Engineer: This site mixes exposed hydrophobic side chains, charged groups and open strand edges, so a binder has to cover greasy surface without stranding polar atoms. The target is ADP-ribosyl-(dinitrogen reductase) hydrolase from Betaproteobacteria, possibly just one domain, and the binder is a 93-residue minibinder.

Target: MAGKTPPVTESEIVQYFANRTGKDLIDTRAQHLTNPLTRWFIAETDFGRNLKVAYMPTNSGIVIKSAYDPNATELRIYKKVGLP

Starting binder: NNFYSINEIISFIQRIYRRLKRIIRRLAASGGGGASSRLLEYLRNLLAFIARLLLQLQAQQPPDEEVNEADDDPPPDPDKPVKFRLFLNFLNQ

The two are predicted to dock like this:
Amino acid sequence: MAGKTPPVTESEIVQYFANRTGKDLIDTRAQHLTNPLTRWFIAETDFGRNLKVAYMPTNSGIVIKSAYDPNATELRIYKKVGLP
Amino acid sequence: NNFYSINEIISFIQRIYRRLKRIIRRLAASGGGGASSRLLEYLRNLLAFIARLLLQLQAQQPPDEEVNEADDDPPPDPDKPVKFRLFLNFLNQ
Repeated sequence: MAGKTPPVTESEIVQYFANRTGKDLIDTRAQHLTNPLTRWFIAETDFGRNLKVAYMPTNSGIVIKSAYDPNATELRIYKKVGLP
Repeated sequence: NNFYSINEIISFIQRIYRRLKRIIRRLAASGGGGASSRLLEYLRNLLAFIARLLLQLQAQQPPDEEVNEADDDPPPDPDKPVKFRLFLNFLNQ
């Protein structure tokens, strides 16, 4: 299938956190409520790949719920609400 | 500024991270041989350590704001979610 992206690696997720320039947002949608609450932001890997990662910070570490290349609409939303 | 918030410390470490990436890129492009290869390995390991430090510091901070229904576009491909745990305890041992 054309346009399928490679799976996201742990190194890419670590780089994503290191390269964050925008806000760290909470997912408040009722069908996605978790304890602790799920957070997300959009940032690039060290090689310019944009990622959206949904994660939960816990006392023993970070649980990664999902990680993928955001679509154009998700990028527009993050520019609207996630960048200063 | 006589005091630094944790967010200011994170920003400072992020600037170091970016500078280190540039240094590694320049050194790798120079092709200096065996001694440069050992230095590159050390610097890449240091970069990875700093990235994990940034992950730990950012995860311990409160989120910047709530997002309600702003993320209402079609969900990502749900058939292969990446679920794993990153351990942050190496700095707290």

Analyst: All structures and effects here come from a prediction model and may not reflect real binding. Mutations are always in the binder, and the residues they contact belong to the target. Each mutant is compared with the baseline, the best design so far.

Engineer: Take E65V, D71G and P75S. Glu65, in the first strand, pairs with Ile26, touches Leu25 and forms a salt bridge with Lys23. In the loop, Asp71 bridges to Arg29 and Pro75 has no steady partner. Better, worse or a tie?

Analyst: Predicted better, and this becomes the baseline. The pose shifts and both salt bridges go, but Val65 pairs with the backbone of Asp24 as well as Ile26, and binder Glu69 reaches Lys80. Valine's preference for strands may help, though no single mutation can take the credit.

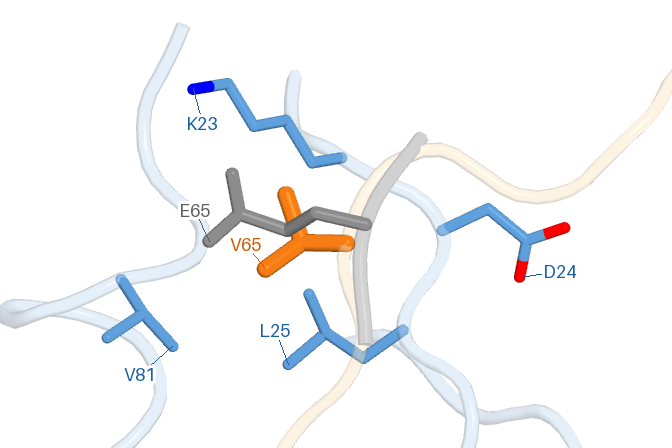
E65V beside target Lys23, Asp24, Leu25 and Val81, with the old side chain gray, the new one orange and target residues blue. Only one of the repeated predictions is pictured each time, with dashes for its possible hydrogen bonds; only those that persist from model to model count as bonds in the text.

Engineer: Gln58, in the second helix, hydrogen-bonds to the backbone of Phe17. Is Q58E a gain, a loss or neutral?

Analyst: A large predicted loss. Glu58 gains a salt bridge with Arg20 but drops the backbone bond. The likely reason is that an amide can donate hydrogen to a carbonyl and a carboxylate cannot.

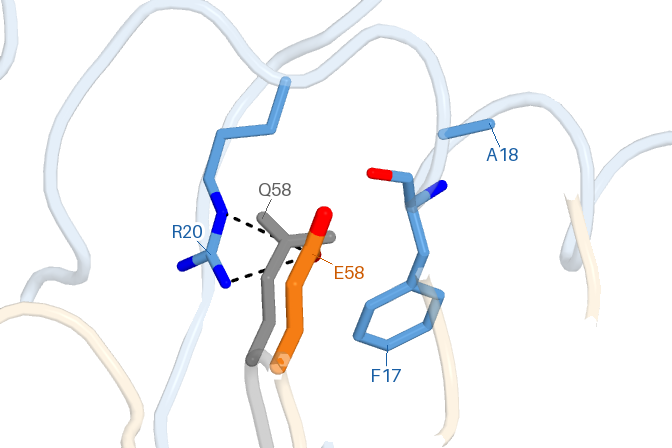
Q58E with target Phe17, Ala18 and Arg20.

Engineer: Do R52Q, Q58D and V65M reduce affinity? Helical Arg52 bridges to Glu10 and lies against Val14, Gln58 bonds to Phe17, and Val65 pairs with Asp24 and Ile26.

Analyst: Yes, predicted affinity falls sharply, and the complex is too uncertain to describe. Aspartate shares glutamate's inability to donate, but the other mutations could also be responsible.

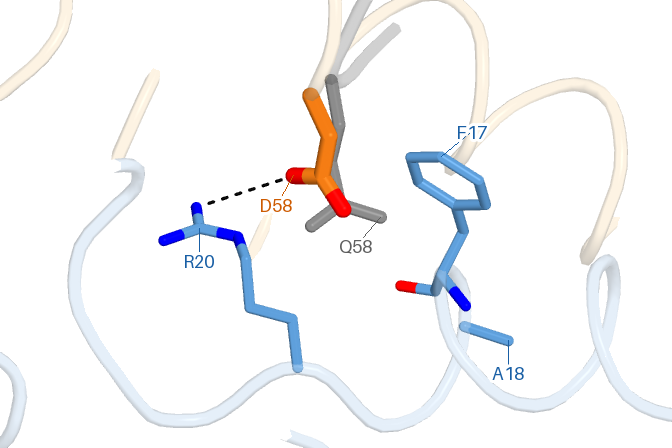
Q58D with target Phe17, Ala18 and Arg20.

Engineer: I can only afford mutants that improve binding. Do the loop mutations D64R, A70E and D72F qualify? Asp64 bridges to Arg20 and bonds to Asp24, Ala70 grazes Trp40, and Asp72 grazes Glu74.

Analyst: They don't; predicted binding goes down. Glu70 bridges to Lys80 and Phe72 settles against Thr73, Glu74 and Ile77, but Arg64 retains only a faint contact with Asp24. Reversing the charge near target Arg20 plausibly outweighs the additions.

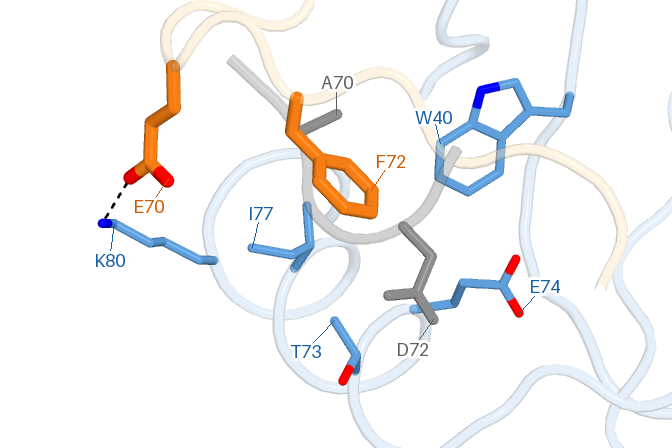
D72F and A70E with target Trp40, Thr73, Glu74, Ile77 and Lys80, the old binder overlaid on the new pose.

Engineer: Could Q14Y, R85H and F87N cost some grip? Gln14, in the first helix, bonds to the backbone of Ala18 and Arg20. Arg85 and Phe87, in the second strand, just brush the target around Ser60.

Analyst: Yes, the modelled grip loosens greatly. The pose shifts, Tyr14 bonds to Asp46, and binder Tyr17 loses both Asp46 and Ala18. The new ring may displace its neighbour, though the strand mutations, which leave no steady contacts, may contribute.

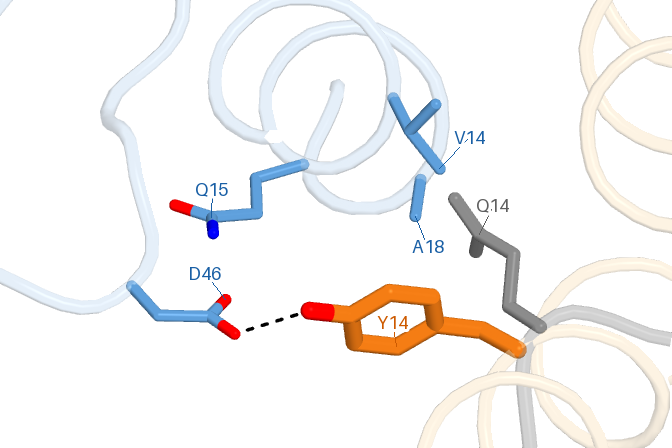
Q14Y with target Val14, Gln15, Ala18 and Asp46, the old binder overlaid on the new pose.

Engineer: Ala59, at the end of the second helix, lightly touches Arg39, Pro57 and Ile62. How would you tag A59G?

Analyst: Worse, by prediction. Gly59 makes only faint contacts, binder Leu55 loses Val14, and binder Gln61 loses its bond to Arg39. Glycine's flexibility may unsettle the helix end.

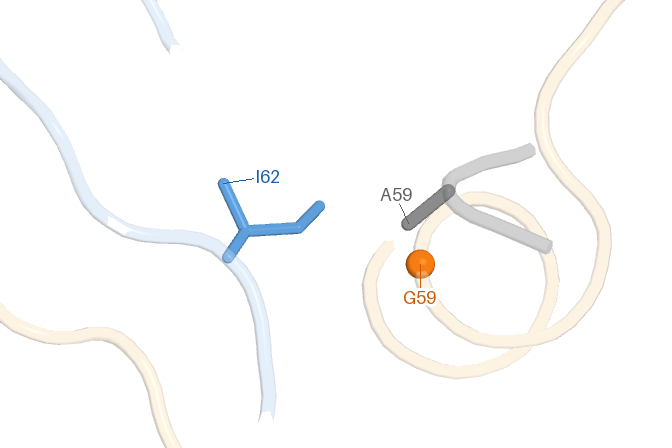
A59G with target Ile62.

Engineer: What label do K21R, R25E and E69D get? In the first helix, Lys21 bonds to Asn19 and bridges to Asp46, whose backbone Arg25 binds. Loop residue Glu69 touches Ile77 and bridges to Lys80.

Analyst: A predicted loss. Arg21 keeps Asp46 but not Asn19, and Glu25 has no steady partner. Asp69 bridges to Arg29 instead, close to the like charge of Asp27. Lost hydrogen bonds and repulsion are both plausible causes.

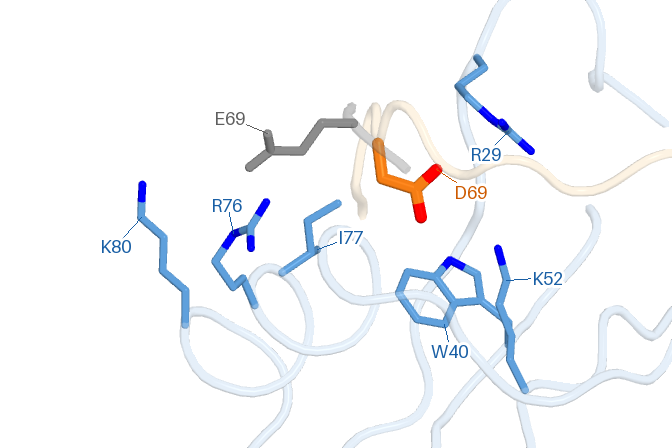
E69D with target Arg29, Trp40, Lys52, Arg76, Ile77 and Lys80.

Engineer: Is affinity reduced by K21Y, V67G and R85N? Lys21 holds Asn19 and Asp46, strand residue Val67 rests on Leu25 and pairs with Ile26 and Thr28, and Arg85 makes only glancing contacts.

Analyst: Yes, expected affinity drops steeply, and no reliable pose emerges. Tyrosine cannot form the salt bridge and glycine tends to destabilize strands, so either could be to blame.

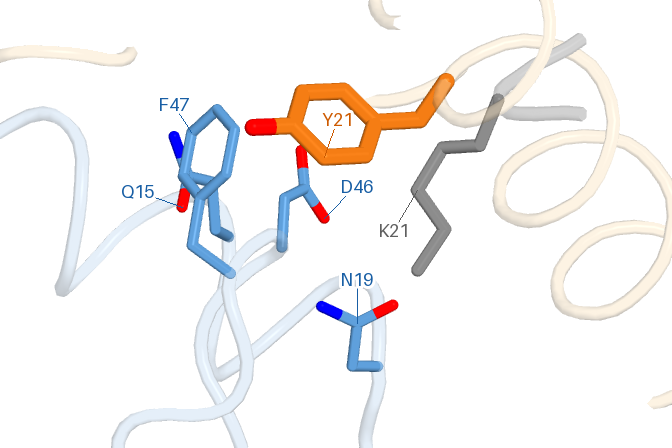
K21Y with target Gln15, Asn19, Asp46 and Phe47, the mutant overlaid on the earlier design's pose.

Engineer: Leu88, just past the second strand, has no steady contact. Does L88F earn a place in my budget?

Analyst: It does; predicted binding goes up, and this becomes the baseline. Phe88 lies across Asn59, Ser60, Gly61 and Ile62 and bonds backbone to backbone with Ser60. The flat ring probably covers this turn well and helps extend the strand pairing. Binder Gln58 also regains a bond to Arg20.

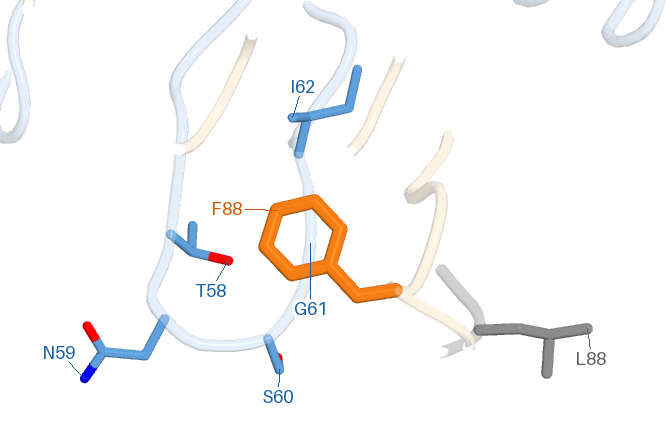
L88F with target Thr58, Asn59, Ser60, Gly61 and Ile62.

Engineer: Ala48, in the second helix, has no steady contact. Could A48E loosen the grip?

Analyst: No, the modelled grip stays about the same. Glu48 finds no partner either, so its charge probably sits in solvent. The baseline keeps alanine.

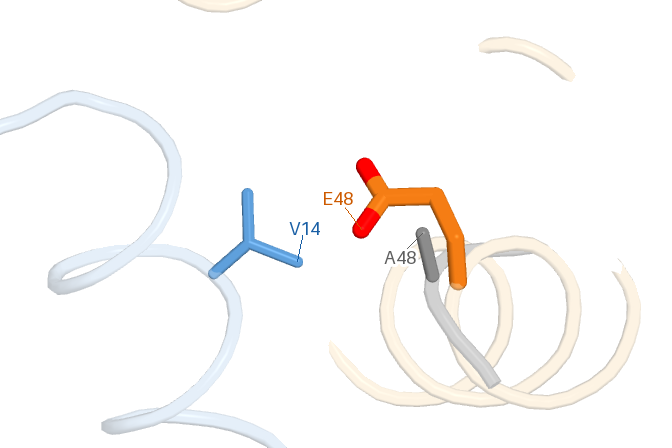
A48E with target Val14.

Engineer: Now A59M, P76K and F87N. Ala59 grazes Arg39, Pro57 and Ile62, loop residue Pro76 grazes His32, and Phe87 grazes Ser60 and Gly61. Better, worse or tied?

Analyst: Predicted worse. Met59 reaches Phe17, Tyr55, Pro57 and Ile62, but binder Leu55 loses Val14. Lys76 has no steady contact and Asn87 remains marginal. Methionine may nudge the helix out of place, although its effect isn't isolated.

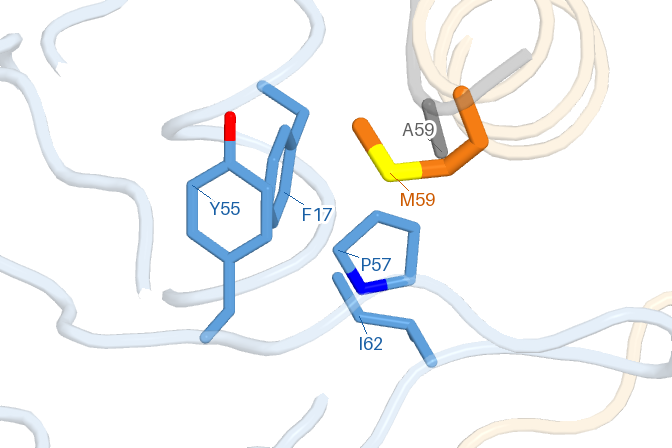
A59M with target Phe17, Tyr55, Pro57 and Ile62.

Engineer: A48T, L54F and A59Q all lie in the second helix. Ala48 is free, Leu54 rests on Ala18, and Ala59 lightly touches Pro57 and Ile62. Gain, loss or neutral?

Analyst: A large computed loss. Phe54 adds Phe17, Gln59 bonds to the backbone of Thr58 and Asn59, and Thr48 stays free. However, binder Leu55 loses Ile62 and binder Gln58 loses its bond to Phe17, which suggests crowding.

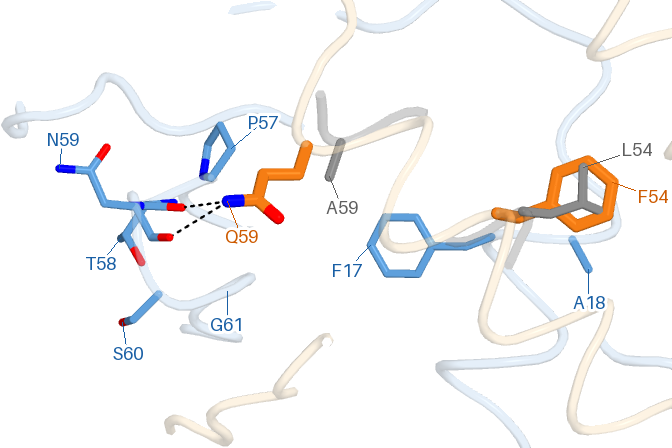
A59Q and L54F with target Phe17, Ala18, Pro57, Thr58, Asn59, Ser60 and Gly61.

Engineer: Val82, just before the second strand, sits against Val63. Does V82M lower affinity?

Analyst: No, predicted affinity is roughly steady, and the baseline stands. Met82 keeps the same partner, so either hydrophobic side chain seems to serve. Binder Ala70 loses Trp40 and Lys52 at little apparent cost.

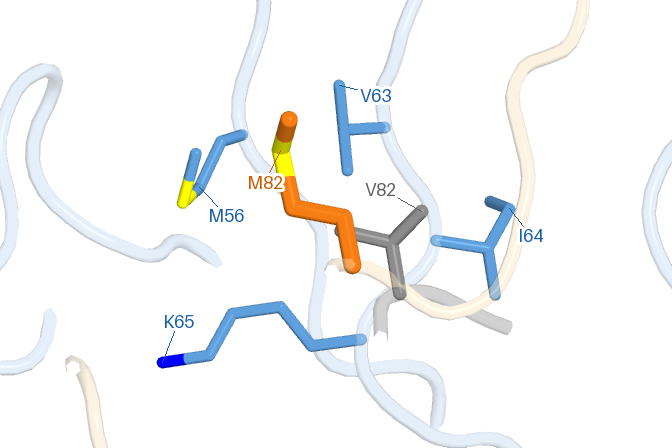
V82M with target Met56, Val63, Ile64 and Lys65.

Engineer: Ala51, in the second helix, only skims Val14 and Ala18. Is A51M worth paying for?

Analyst: No; predicted binding falls a long way. Met51 presses on both residues, while binder Tyr17 loses Asp46 and binder Lys21 loses Asn19. The extra bulk probably wedges the first helix away from its partners.

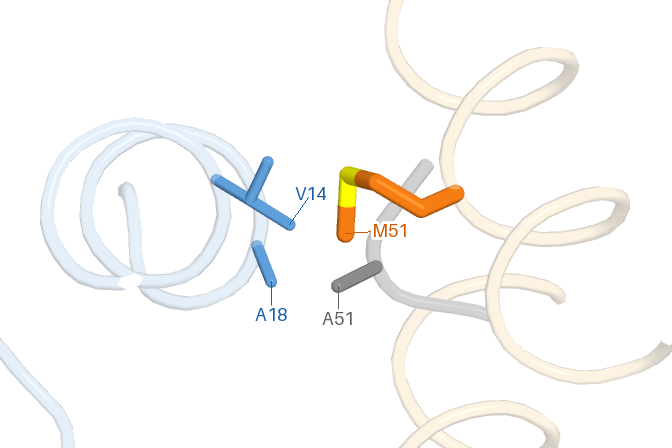
A51M with target Val14 and Ala18.

Engineer: Could R52D, E66S and F84Y weaken the grip? Arg52 bridges to Glu10, Glu66 lies against Ile26 and Thr28, and Phe84, in the second strand, contacts Ile13 and pairs with Ile64.

Analyst: Yes, the predicted grip is far looser. Asp52 forfeits the salt bridge, Ser66 hardly reaches its partners, and Tyr84 keeps Ile64 but loses Ile13. An acid near target Glu10 and a hydroxyl near hydrophobic surface are both suspects.

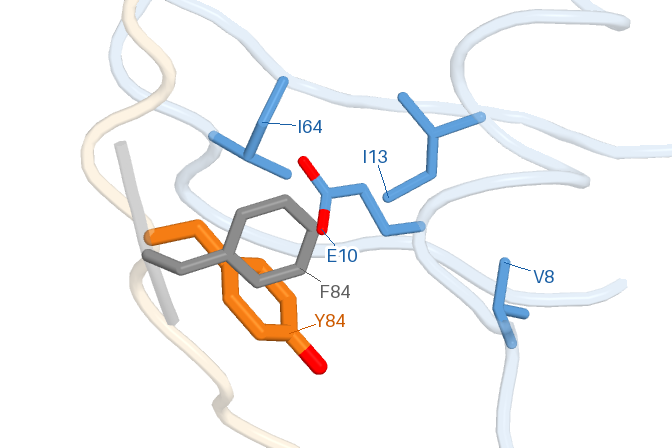
F84Y with target Val8, Glu10, Ile13 and Ile64.

Engineer: How do you tag L54F alone, given that Leu54 rests on Ala18?

Analyst: Predicted much worse, so it could account for the earlier triple mutant's loss. Phe54 touches both Phe17 and Ala18. Binder Ala70 loses its contacts, but V82M tolerated that. The ring may fit poorly, though the contacts don't explain so large a drop.

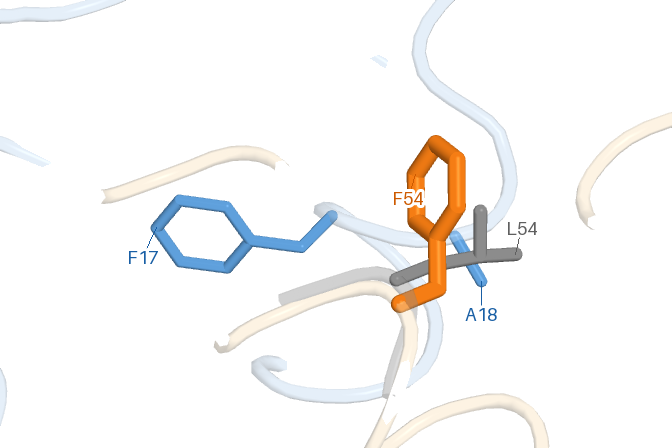
L54F with target Phe17 and Ala18.

Engineer: And the label for Q58E, K83L and F84I? Gln58 bonds to Phe17 and Arg20. Lys83 and Phe84 both pair with Ile64, and Phe84 also touches Ile13.

Analyst: A large expected loss. Glu58 still touches Phe17 but loses both bonds, and neither Leu83 nor Ile84 pairs with Ile64. Q58E was already costly alone, so the strand mutations' share is unclear.

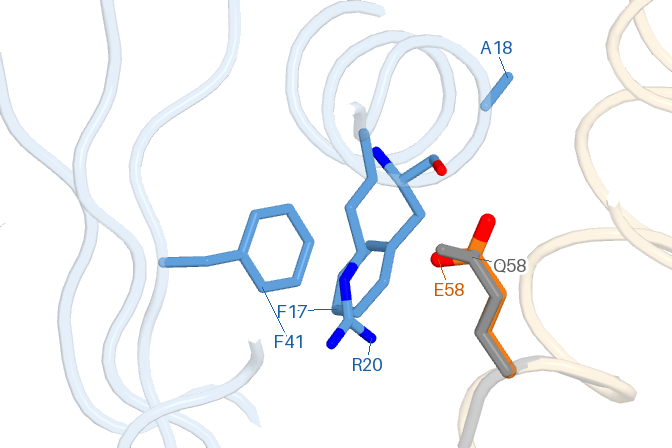
Q58E with target Phe17, Ala18, Arg20 and Phe41.

Engineer: Lys83 lies against Ile64 and bonds to its backbone. Does K83N reduce affinity?

Analyst: No, computed affinity holds about level, and the baseline is unchanged. Asn83 only grazes Ile64, so this contact seems dispensable, perhaps because neighbouring binder residues hold the strand.

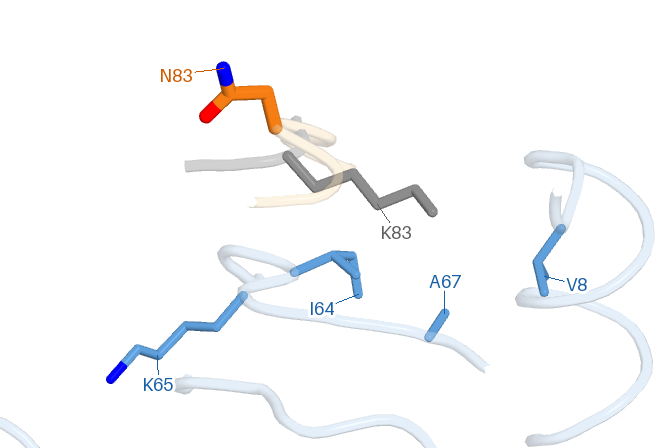
K83N with target Val8, Ile64, Lys65 and Ala67.

Engineer: Which design is best overall?

Analyst: The one carrying E65V, D71G, P75S and L88F. It is predicted to be far better than the start, with a confidently modelled interface.

Final binder: NNFYSINEIISFIQRIYRRLKRIIRRLAASGGGGASSRLLEYLRNLLAFIARLLLQLQAQQPPDVEVNEAGDDPSPDPDKPVKFRLFFNFLNQ

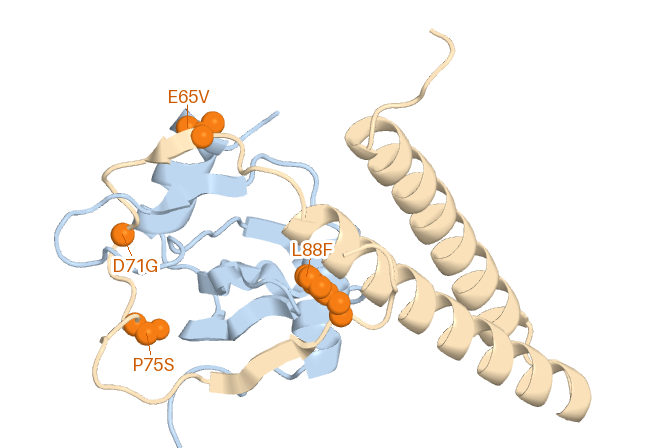
The final complex, with the target pale blue, the binder pale orange and side chains that differ from the start as orange spheres.

Engineer: So what does this target want from a binder?

Analyst: The predictions favor two paired strands and closely fitted helices. Binder Val65 and Val67 follow target Asp24 to Thr28, while binder Phe84, Leu86 and Phe88 follow target Ile64 back to Ser60, supplying backbone bonds and hydrophobic cover. The aromatic ring at 88 is the only improvement traced to one mutation.

On the helices, they favor binder Leu54 and Leu55 over the target's Val14, Phe17 and Ala18 patch, with alanines at 51 and 59 and a hydrogen-donating amide at 58. Evidence from combined mutations also supports keeping binder Gln14 for the target backbone, Tyr17 and Lys21 for target Asp46, Arg52 for target Glu10, and Asp64 for target Arg20.

Binder positions 48, 82 and 83 tolerate the single substitutions tried. The things to avoid are an acid at 58, glycine at 59, charge reversals at salt bridges and extra bulk at 51 or 54, where added contact comes with weaker predicted binding.